Designing a nanobody against a bacterial toxin

The nanobody covers a patch of this bacterial toxin where one helix ends, the chain turns and another begins. A methionine, a tryptophan and tyrosines offer nonpolar surface here, while glutamate, asparagine and the histidines of neighbouring strands offer polar partners.

Target sequence: MPIYKFTAKAQQDLTRIIHYTVEMWGQVQATTYIDGLESRAESLAQTPKIAKPCPDIYTGLRCFPYENHLLYFMEAPHGITIVRVLHEGMNPALHLEDAQNYKSKG

Starting nanobody: QVKLEESGGGLVQAGGSLRLSCAASERTASRSPMAWFRQAPGAEREFVAVINVNGDKTYYADSVKGRFTISRDNAKVTVYLQMNNLKREDTAVYFCAVLSPGGYYDYARDVKYWGQGTQVTVSS

Backbone model:
């Protein structure tokens, strides 16, 4: 069964999203937002090719939206690895250097 | 689906005060952060203030910090903006806003519902 994993940087991204959402929306709605994001990640692990390729950043990278964020990920033997979770207004090229390093390690 | 109705705008002398109100048509707005934005003629809509769902956290644009106070009354599903020591630079249409889930308050594109706006004009 394909699974999703988060890199250390994606986990940091997720932590920042959690803290902001709890502060502004409260714990119940923050939990709902994060559960939805993880449900999206699970769906992408099953069918990663529904996500658009982002080859202009680097080869193998795909992205897919969840609400006001984008999940950036690579296919992997286990399913997918999510390398960043960024707000849709952020410039992905400035934030994805570590994803290149992850890909080289396989 | 959620309608936001601003009131309290008008003409005021520099140094004066106004209090804006925004009532929401649906109780679901009380479960979201609410914000004020403003738009001066020829400018983009800019963030003014935000209040979190519980009312215990507020953030302000630097240009209004110390002069404006946002508050909310969730029983009335209403948000307020107290504007003191008004300056000519505060002249704008003021818009009430409800954020989309997980939205960032200083991005107008993350707003789910906008009010119609209320004009504030500060004369010299």
């Amino acid at each position: 069964m394909p699974i999703y994993k988060f890199t250390a940087k994606a986990q940091q991204d997720l932590t920042r999203i959690i803290h902001y959402t709890v502060e502004m929306w409260g714990q119940v709605q923050a939990t709902t937002y994060i559960d939805g994001l993880e449900s999206r990640a699970e769906s992408l692990a099953q069918t990663p090719k529904i996500a658009k390729p982002c080859p202009d950043i680097y080869t193998g990278l795909r992205c897919f939206p969840y609400e006001n964020h984008l999940l950036y990920f690579m296919e992997a033997p286990h399913g997918i690895t999510i390398v960043r979770v960024l707000h849709e207004g952020m410039n992905p090229a400035l934030h994805l250097e570590d994803a290149q390093n992850y890909k080289s390690k396989g | 689906q959620v309608k936001l109705e601003e009131s309290g705008g008008g003409l005021v002398q520099a140094g004066g005060s106004l209090r804006l109100s925004c009532a929401a048509s649906e109780r679901t707005a009380s479960r979201s952060p609410m914000a004020w934005f403003r738009q001066a003629p020829g400018a983009e809509r800019e963030f003014v203030a935000v209040i979190n769902v519980n009312g215990d956290k507020t953030y302000y644009a630097d240009s209004v910090k110390g002069r404006f106070t946002i508050s909310r009354d969730n029983a009335k599903v209403t948000v307020y903006l107290q504007m003191n020591n008004l300056k000519r630079e505060d002249t704008a249409v003021y818009f009430c806003a409800v954020l989309s889930p997980g939205g960032y308050y200083d991005y107008a594109r993350d707003v789910k519902y906008w009010g119609q706006g209320t004009q504030v004009t500060v004369s010299s």

Residues are numbered sequentially along each chain, without an antibody numbering scheme. At the start, the binder's CDR1 and CDR2 loops gather around target Glu23, Met24 and Trp25, while CDR3 reaches across target Tyr20, Asn68 and His87. All structures and outcomes here come from computational predictions of the interface, and none is measured. Each variant is built on the current lead, the best design so far, and compared with it.

Variant 1. Swapped into the starting design, L99I+G102S+D110S is predicted to impair binding severely. In the binder's CDR3, Leu99 rests on target Trp25, Gly102 lies close to several target aromatic rings, and Asp110 hydrogen-bonds to target His87. The variant cannot be placed reliably on the target, so its contacts cannot tell us which substitution does the harm. We keep the starting design.

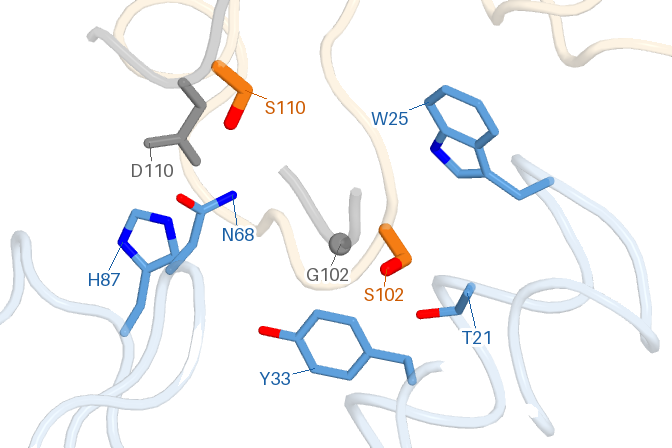
G102S and D110S near target Trp25, Tyr33, Asn68 and His87, with old side chains in gray, new ones in orange and target residues in blue. Each close-up shows one of several predicted models, with close polar atoms joined by dashes; the description keeps to bonds found in a majority of the models.

Variant 2. The P101I variant is predicted to engage the target more strongly than the current lead does. Binder Pro101, in CDR3, makes a backbone hydrogen bond to target Asn68. Isoleucine keeps it and adds packing against target Trp25, Gln29 and Tyr33. The branched hydrocarbon plausibly covers enough surface to outweigh losses elsewhere, including the hydrogen bond from binder Tyr104 to target His69. P101I is carried forward.

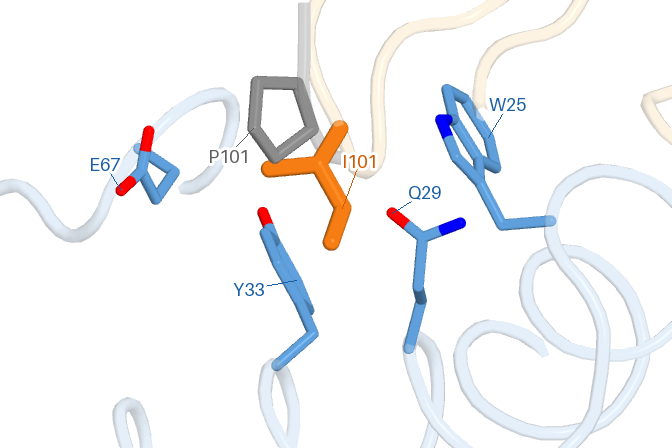
P101I with target Trp25, Gln29, Tyr33 and Glu67.

Variant 3. Once V53Y+Y104R is in the sequence, affinity is expected to be higher. In CDR2, binder Tyr53 retains valine's backbone hydrogen bond with target Met24 and extends its packing from target Trp25 to Met24 and Gly26. In CDR3, binder Arg104 still lies against target His87 but gives up tyrosine's contact with target Tyr20. Broader coverage of the helix end is a reasonable explanation, though the two effects are not separated. Both substitutions are kept.

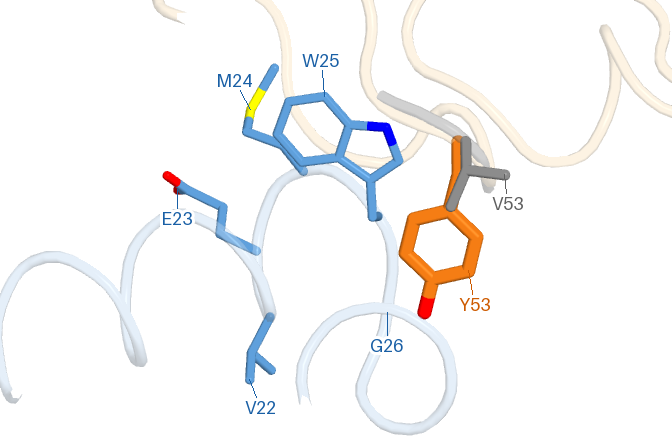
V53Y beside target Met24, Trp25 and Gly26.

Variant 4. Compared with the current lead, the binder carrying S100A shows essentially no change in predicted affinity. Alanine lacks the hydroxyl of binder Ser100, and the hydrogen bond from this CDR3 position to target Asn68 disappears. That bond seems to be worth little, perhaps because water can satisfy the same groups. Serine stays.

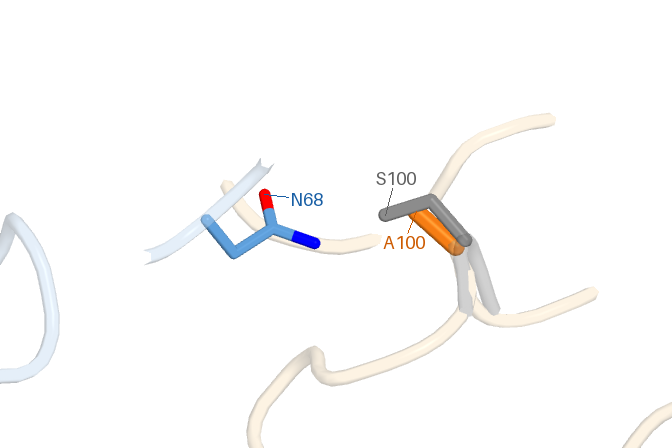
S100A next to target Asn68.

Variant 5. If we introduce S32Y, modelled binding holds about steady. Binder Ser32, in CDR1, only grazes target Trp25, whereas tyrosine packs against it. Meanwhile binder Leu99 trades its packing on that tryptophan for a backbone hydrogen bond, so gains and losses may cancel. The current lead is unchanged.

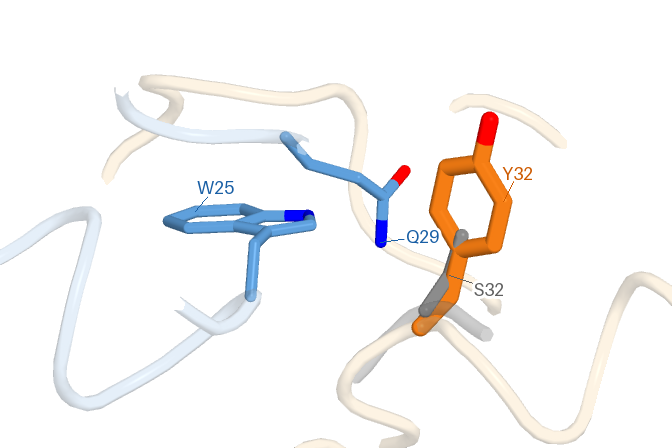
S32Y with target Trp25 and Gln29.

Variant 6. The predicted grip of the P33K+K57R+Y59R variant loosens greatly. In the current lead, binder Pro33 of CDR1 sits on target Met24 and Trp25, while Lys57 and Tyr59 of CDR2 contact target Glu23. The variant docks differently, with salt bridges from binder Lys33 to target Glu38 and from both arginines to target Glu42. A long, charged lysine may fit poorly at the original nonpolar contact, but any of the three could drive the move. None is kept.

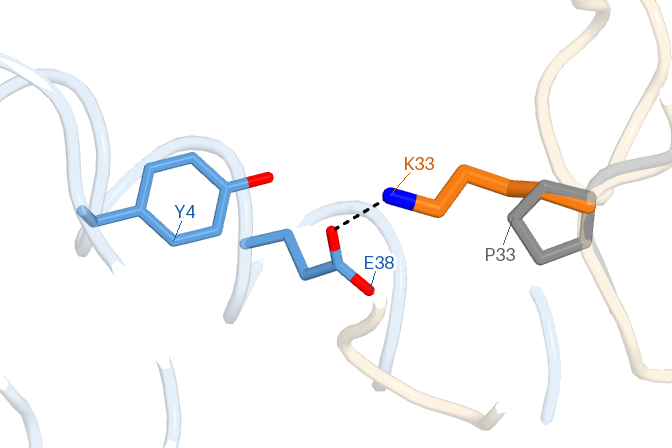
P33K near target Tyr4 and Glu38, with the earlier binder laid onto the variant's pose.

Variant 7. Placed in the current lead, G102E sharply impairs computed binding. Binder Gly102 only brushes the target residues around it. Glutamate hydrogen-bonds to target Thr21, presses against target Tyr33 and His69, and makes a backbone hydrogen bond to target His87. However, binder Ile101 loses target Gln29, and binder Tyr107 loses target His87 and Gly89. Fitting a charged group into this confined space probably costs more than its new contacts repay. Glycine stays.

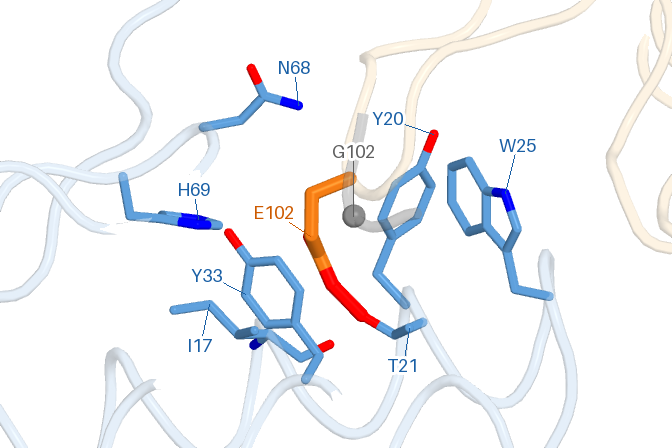
G102E among target Tyr20, Thr21, Trp25, Tyr33 and His69.

Variant 8. The Y59H+S100L variant is predicted to engage the target less strongly than the current lead does. Binder Tyr59 packs against target Glu23 and hydrogen-bonds to it, but the shorter histidine hardly reaches. Binder Leu100 loses serine's bond to target Asn68 without gaining real packing. Alanine sheds that same bond harmlessly, so suspicion falls on the missing tyrosine or on leucine's bulk. Neither substitution is kept.

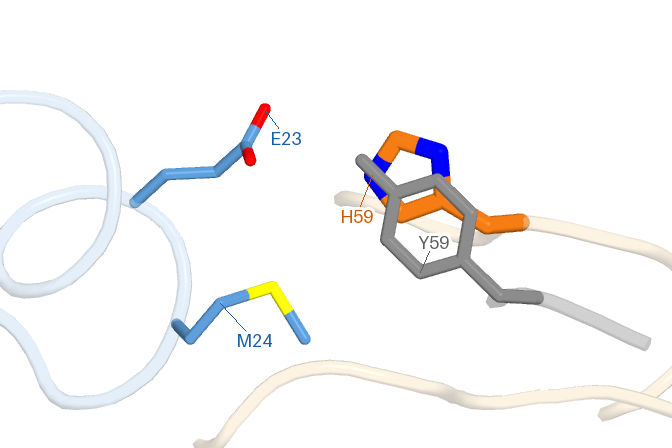
Y59H beside target Glu23 and Met24.

Variant 9. With I101P in the sequence, affinity is expected to be about the same. Restoring proline at binder position 101 preserves contact with target Tyr33 and the backbone bond to target Asn68, but gives up target Trp25 and Gln29. Isoleucine's earlier advantage thus appears to depend on context, possibly because binder Tyr53 now covers more of the helix end. We keep isoleucine.

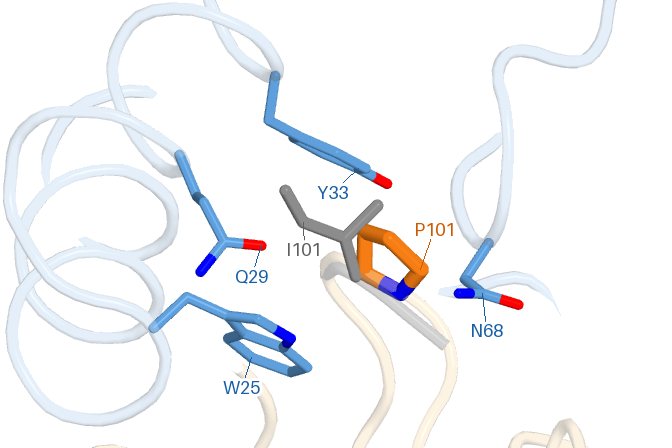
I101P with target Trp25, Gln29, Tyr33 and Asn68.

Variant 10. Relative to the current lead, the binder carrying P33T shows no appreciable change in computed affinity. Binder Pro33 packs against target Met24 and Trp25. Threonine still touches the tryptophan, and hydrogen-bonds both to it and to the methionine's backbone. Nearby, binder Tyr59 shifts its packing from target Glu23 to Met24, and binder Leu99 leaves target Trp25. This looks like an even exchange of nonpolar contact for polar contact, and proline stays.

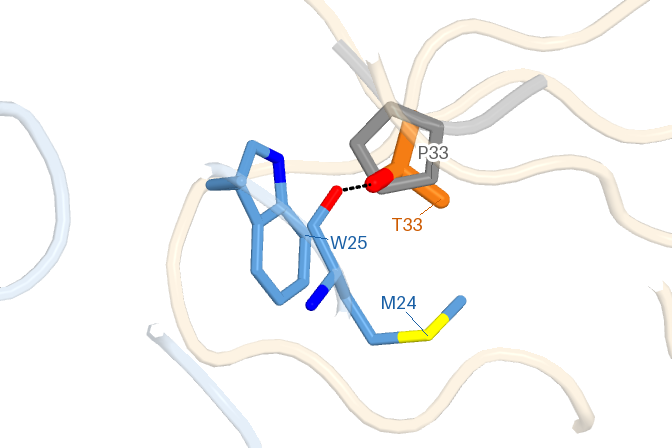
P33T beside target Met24 and Trp25.

Variant 11. If we introduce S32Y+P33A+R104W, the prediction is tighter binding. Binder Tyr32 again meets target Trp25, and binder Ala33 preserves proline's contacts. Where binder Arg104 packs only against target His87, tryptophan also reaches target Met90 and Lys105 and hydrogen-bonds to the backbone of target Gly106. Target Lys105 gains packing from binder Tyr105 and a salt bridge with binder Asp106 as well. The broad indole ring may help recruit the end of the target chain. S32Y alone is neutral, but the other two are not tested singly, so the credit belongs to the set. All three are carried forward.

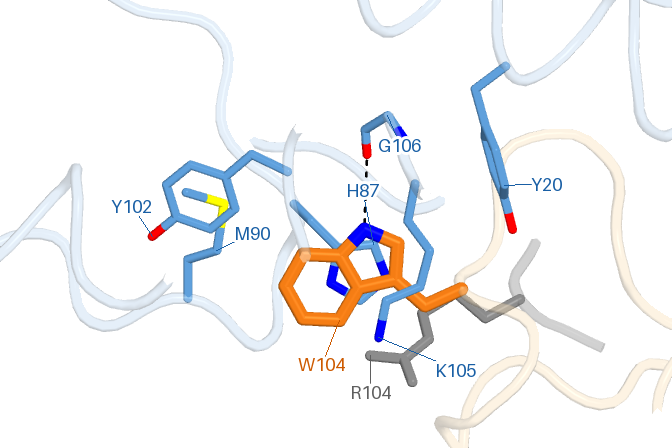
R104W with target His87, Met90, Lys105 and Gly106.

Variant 12. The modelled grip of the G103H+Y107L variant loosens. In CDR3, binder His103 keeps glycine's backbone bond to target Tyr20 and adds nothing further. Binder Leu107 largely loses the contact that tyrosine's flat ring makes with target His87 and Gly89. The loop gains backbone bonds to target His87, but binder Trp104 lets go of target Lys105 and Gly106, and binder Tyr105 also leaves that lysine. These losses probably outweigh the gains. The current lead stands.

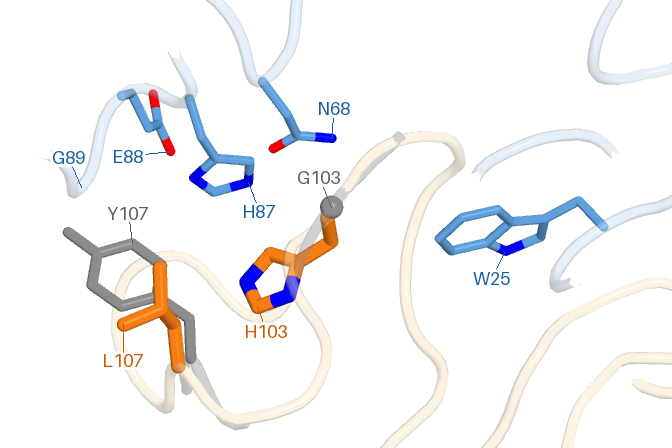
G103H and Y107L with target Trp25, Asn68, His87 and Gly89.

Variant 13. Swapped into the current lead, A33L+N52W+Y105H is predicted to weaken binding drastically. Binder Ala33 and Asn52 both lie against target Met24, with the asparagine also bonding to the backbone of target Glu23, while binder Tyr105 contacts target Tyr20 and Lys105. Two larger side chains may crowd the helix end, but no dependable binding arrangement emerges, so this remains conjecture. None is kept.

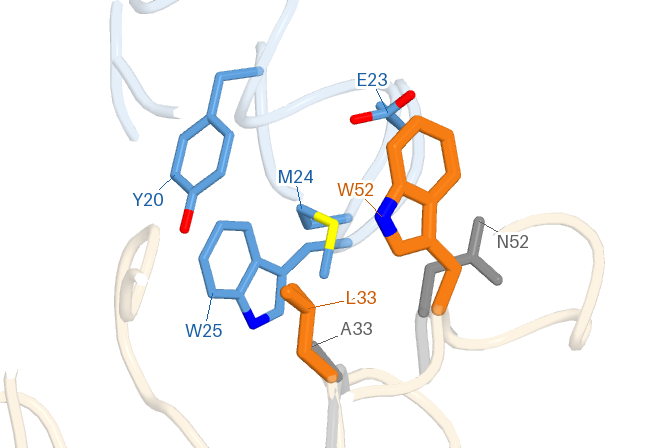
A33L and N52W near target Tyr20, Glu23, Met24 and Trp25, with the variant laid onto the earlier design's pose.

Variant 14. The I101P variant, now built on the lead containing Trp104, is predicted to engage the target about as strongly as that lead does. Proline touches target Trp25 but loses isoleucine's packing on target Gln29 and Tyr33, and binder positions 100 and 101 both lose their bonds to target Asn68. Neighbours may compensate, as binder Tyr32 picks up target Gln29 and binder Leu99 packs against target Trp25 again. Isoleucine is retained.

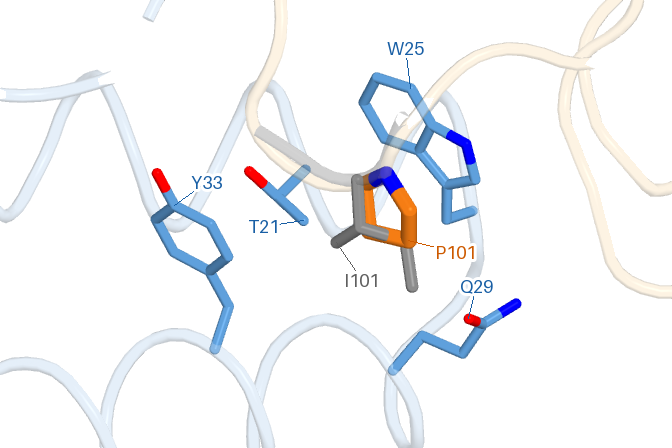
I101P with target Thr21, Trp25, Gln29 and Tyr33.

Variant 15. Once I51L+I101L+G102A is in the sequence, expected affinity is lower. Binder position 51, in CDR2, has no consistent target contact before or after, and binder Leu101 reproduces isoleucine's contacts. Binder Ala102 brings a methyl group against target Thr21 and Tyr33, while binder Leu99 loses its backbone bond to target Trp25. Crowding at the glycine site would agree with variants 1 and 7, though the other substitutions may contribute. The current lead stays.

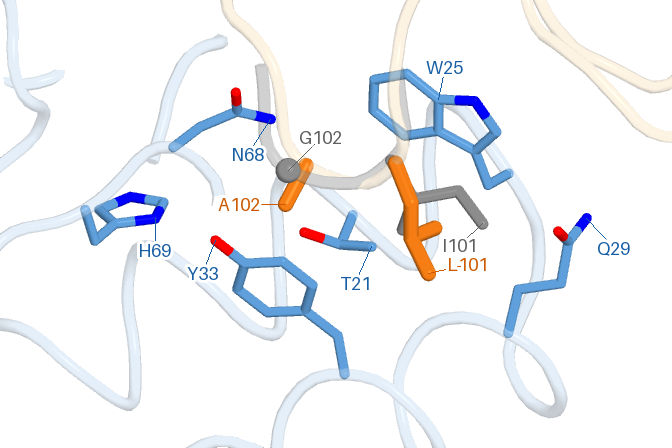
I101L and G102A among target Thr21, Trp25, Gln29 and Tyr33.

Variant 16. In comparison to the current lead, the binder carrying Y32N+Y53V+W104R shows a loss of predicted affinity. Binder Asn32 replaces ring packing on target Trp25 with a hydrogen bond. Binder Val53 keeps its backbone bond but no longer packs against target Met24 and Gly26, and binder Arg104 retains only target His87. Removing three aromatic rings probably uncovers too much surface, although we cannot apportion the loss. These substitutions are dropped.

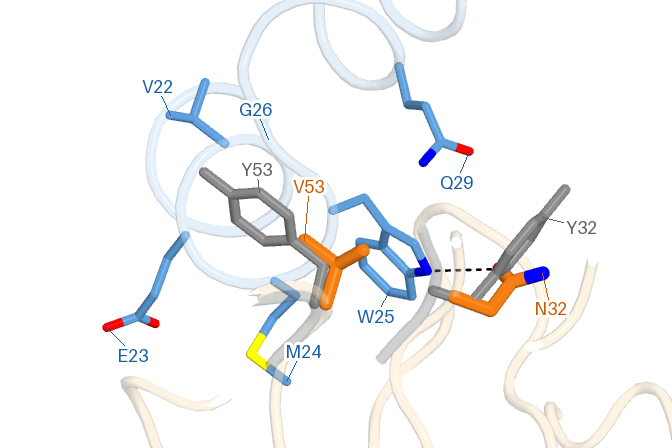
Y53V and Y32N with target Met24, Trp25, Gly26 and Gln29.

The best design overall is variant 11. It differs from the start by S32Y+P33A+V53Y+P101I+Y104W and is predicted to bind far better, with a confidently modelled interface.

Final nanobody: QVKLEESGGGLVQAGGSLRLSCAASERTASRYAMAWFRQAPGAEREFVAVINYNGDKTYYADSVKGRFTISRDNAKVTVYLQMNNLKREDTAVYFCAVLSIGGWYDYARDVKYWGQGTQVTVSS

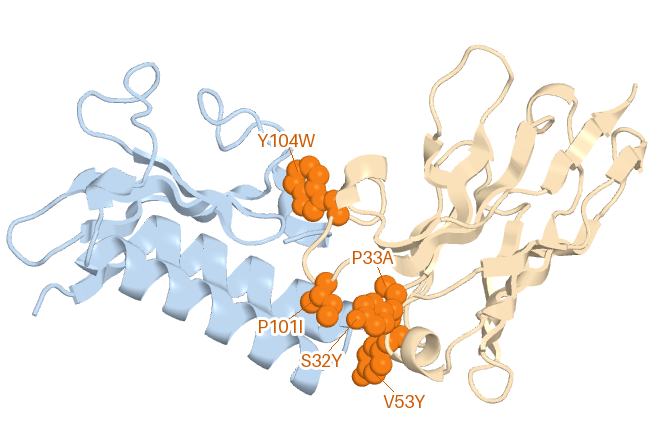
The whole final complex, with the target in pale blue, the binder in pale orange and side chains that differ from the start as orange spheres.

What does this target want from a binder? The predictions favor broad packing around target Met24 and Trp25, supplied by binder Tyr53 and Tyr32 together with a compact residue at position 33, where proline, threonine and alanine are all accommodated. Binder position 101 suits a nonpolar residue: isoleucine helps in the starting design, and proline matches it in later ones. Around target His87 and the end of the target chain, the favored design presents aromatic rings at binder positions 104, 105 and 107, with binder Asp106 pairing with target Lys105. It also retains hydrogen bonds from binder Asn52, Tyr59 and Asp110, whereas the one from Ser100 appears dispensable. Many of these preferences rest on combined substitutions, so they are less certain position by position.

The predictions also favor keeping glycine at binder position 102, since every variant replacing it fares worse, although only glutamate is tested alone. They argue against combinations that put bulky or positively charged residues against the target's helix end, or that strip aromatic rings from the interface. A new hydrogen bond or salt bridge is no guarantee of better predicted binding, especially when existing packing is lost along the way.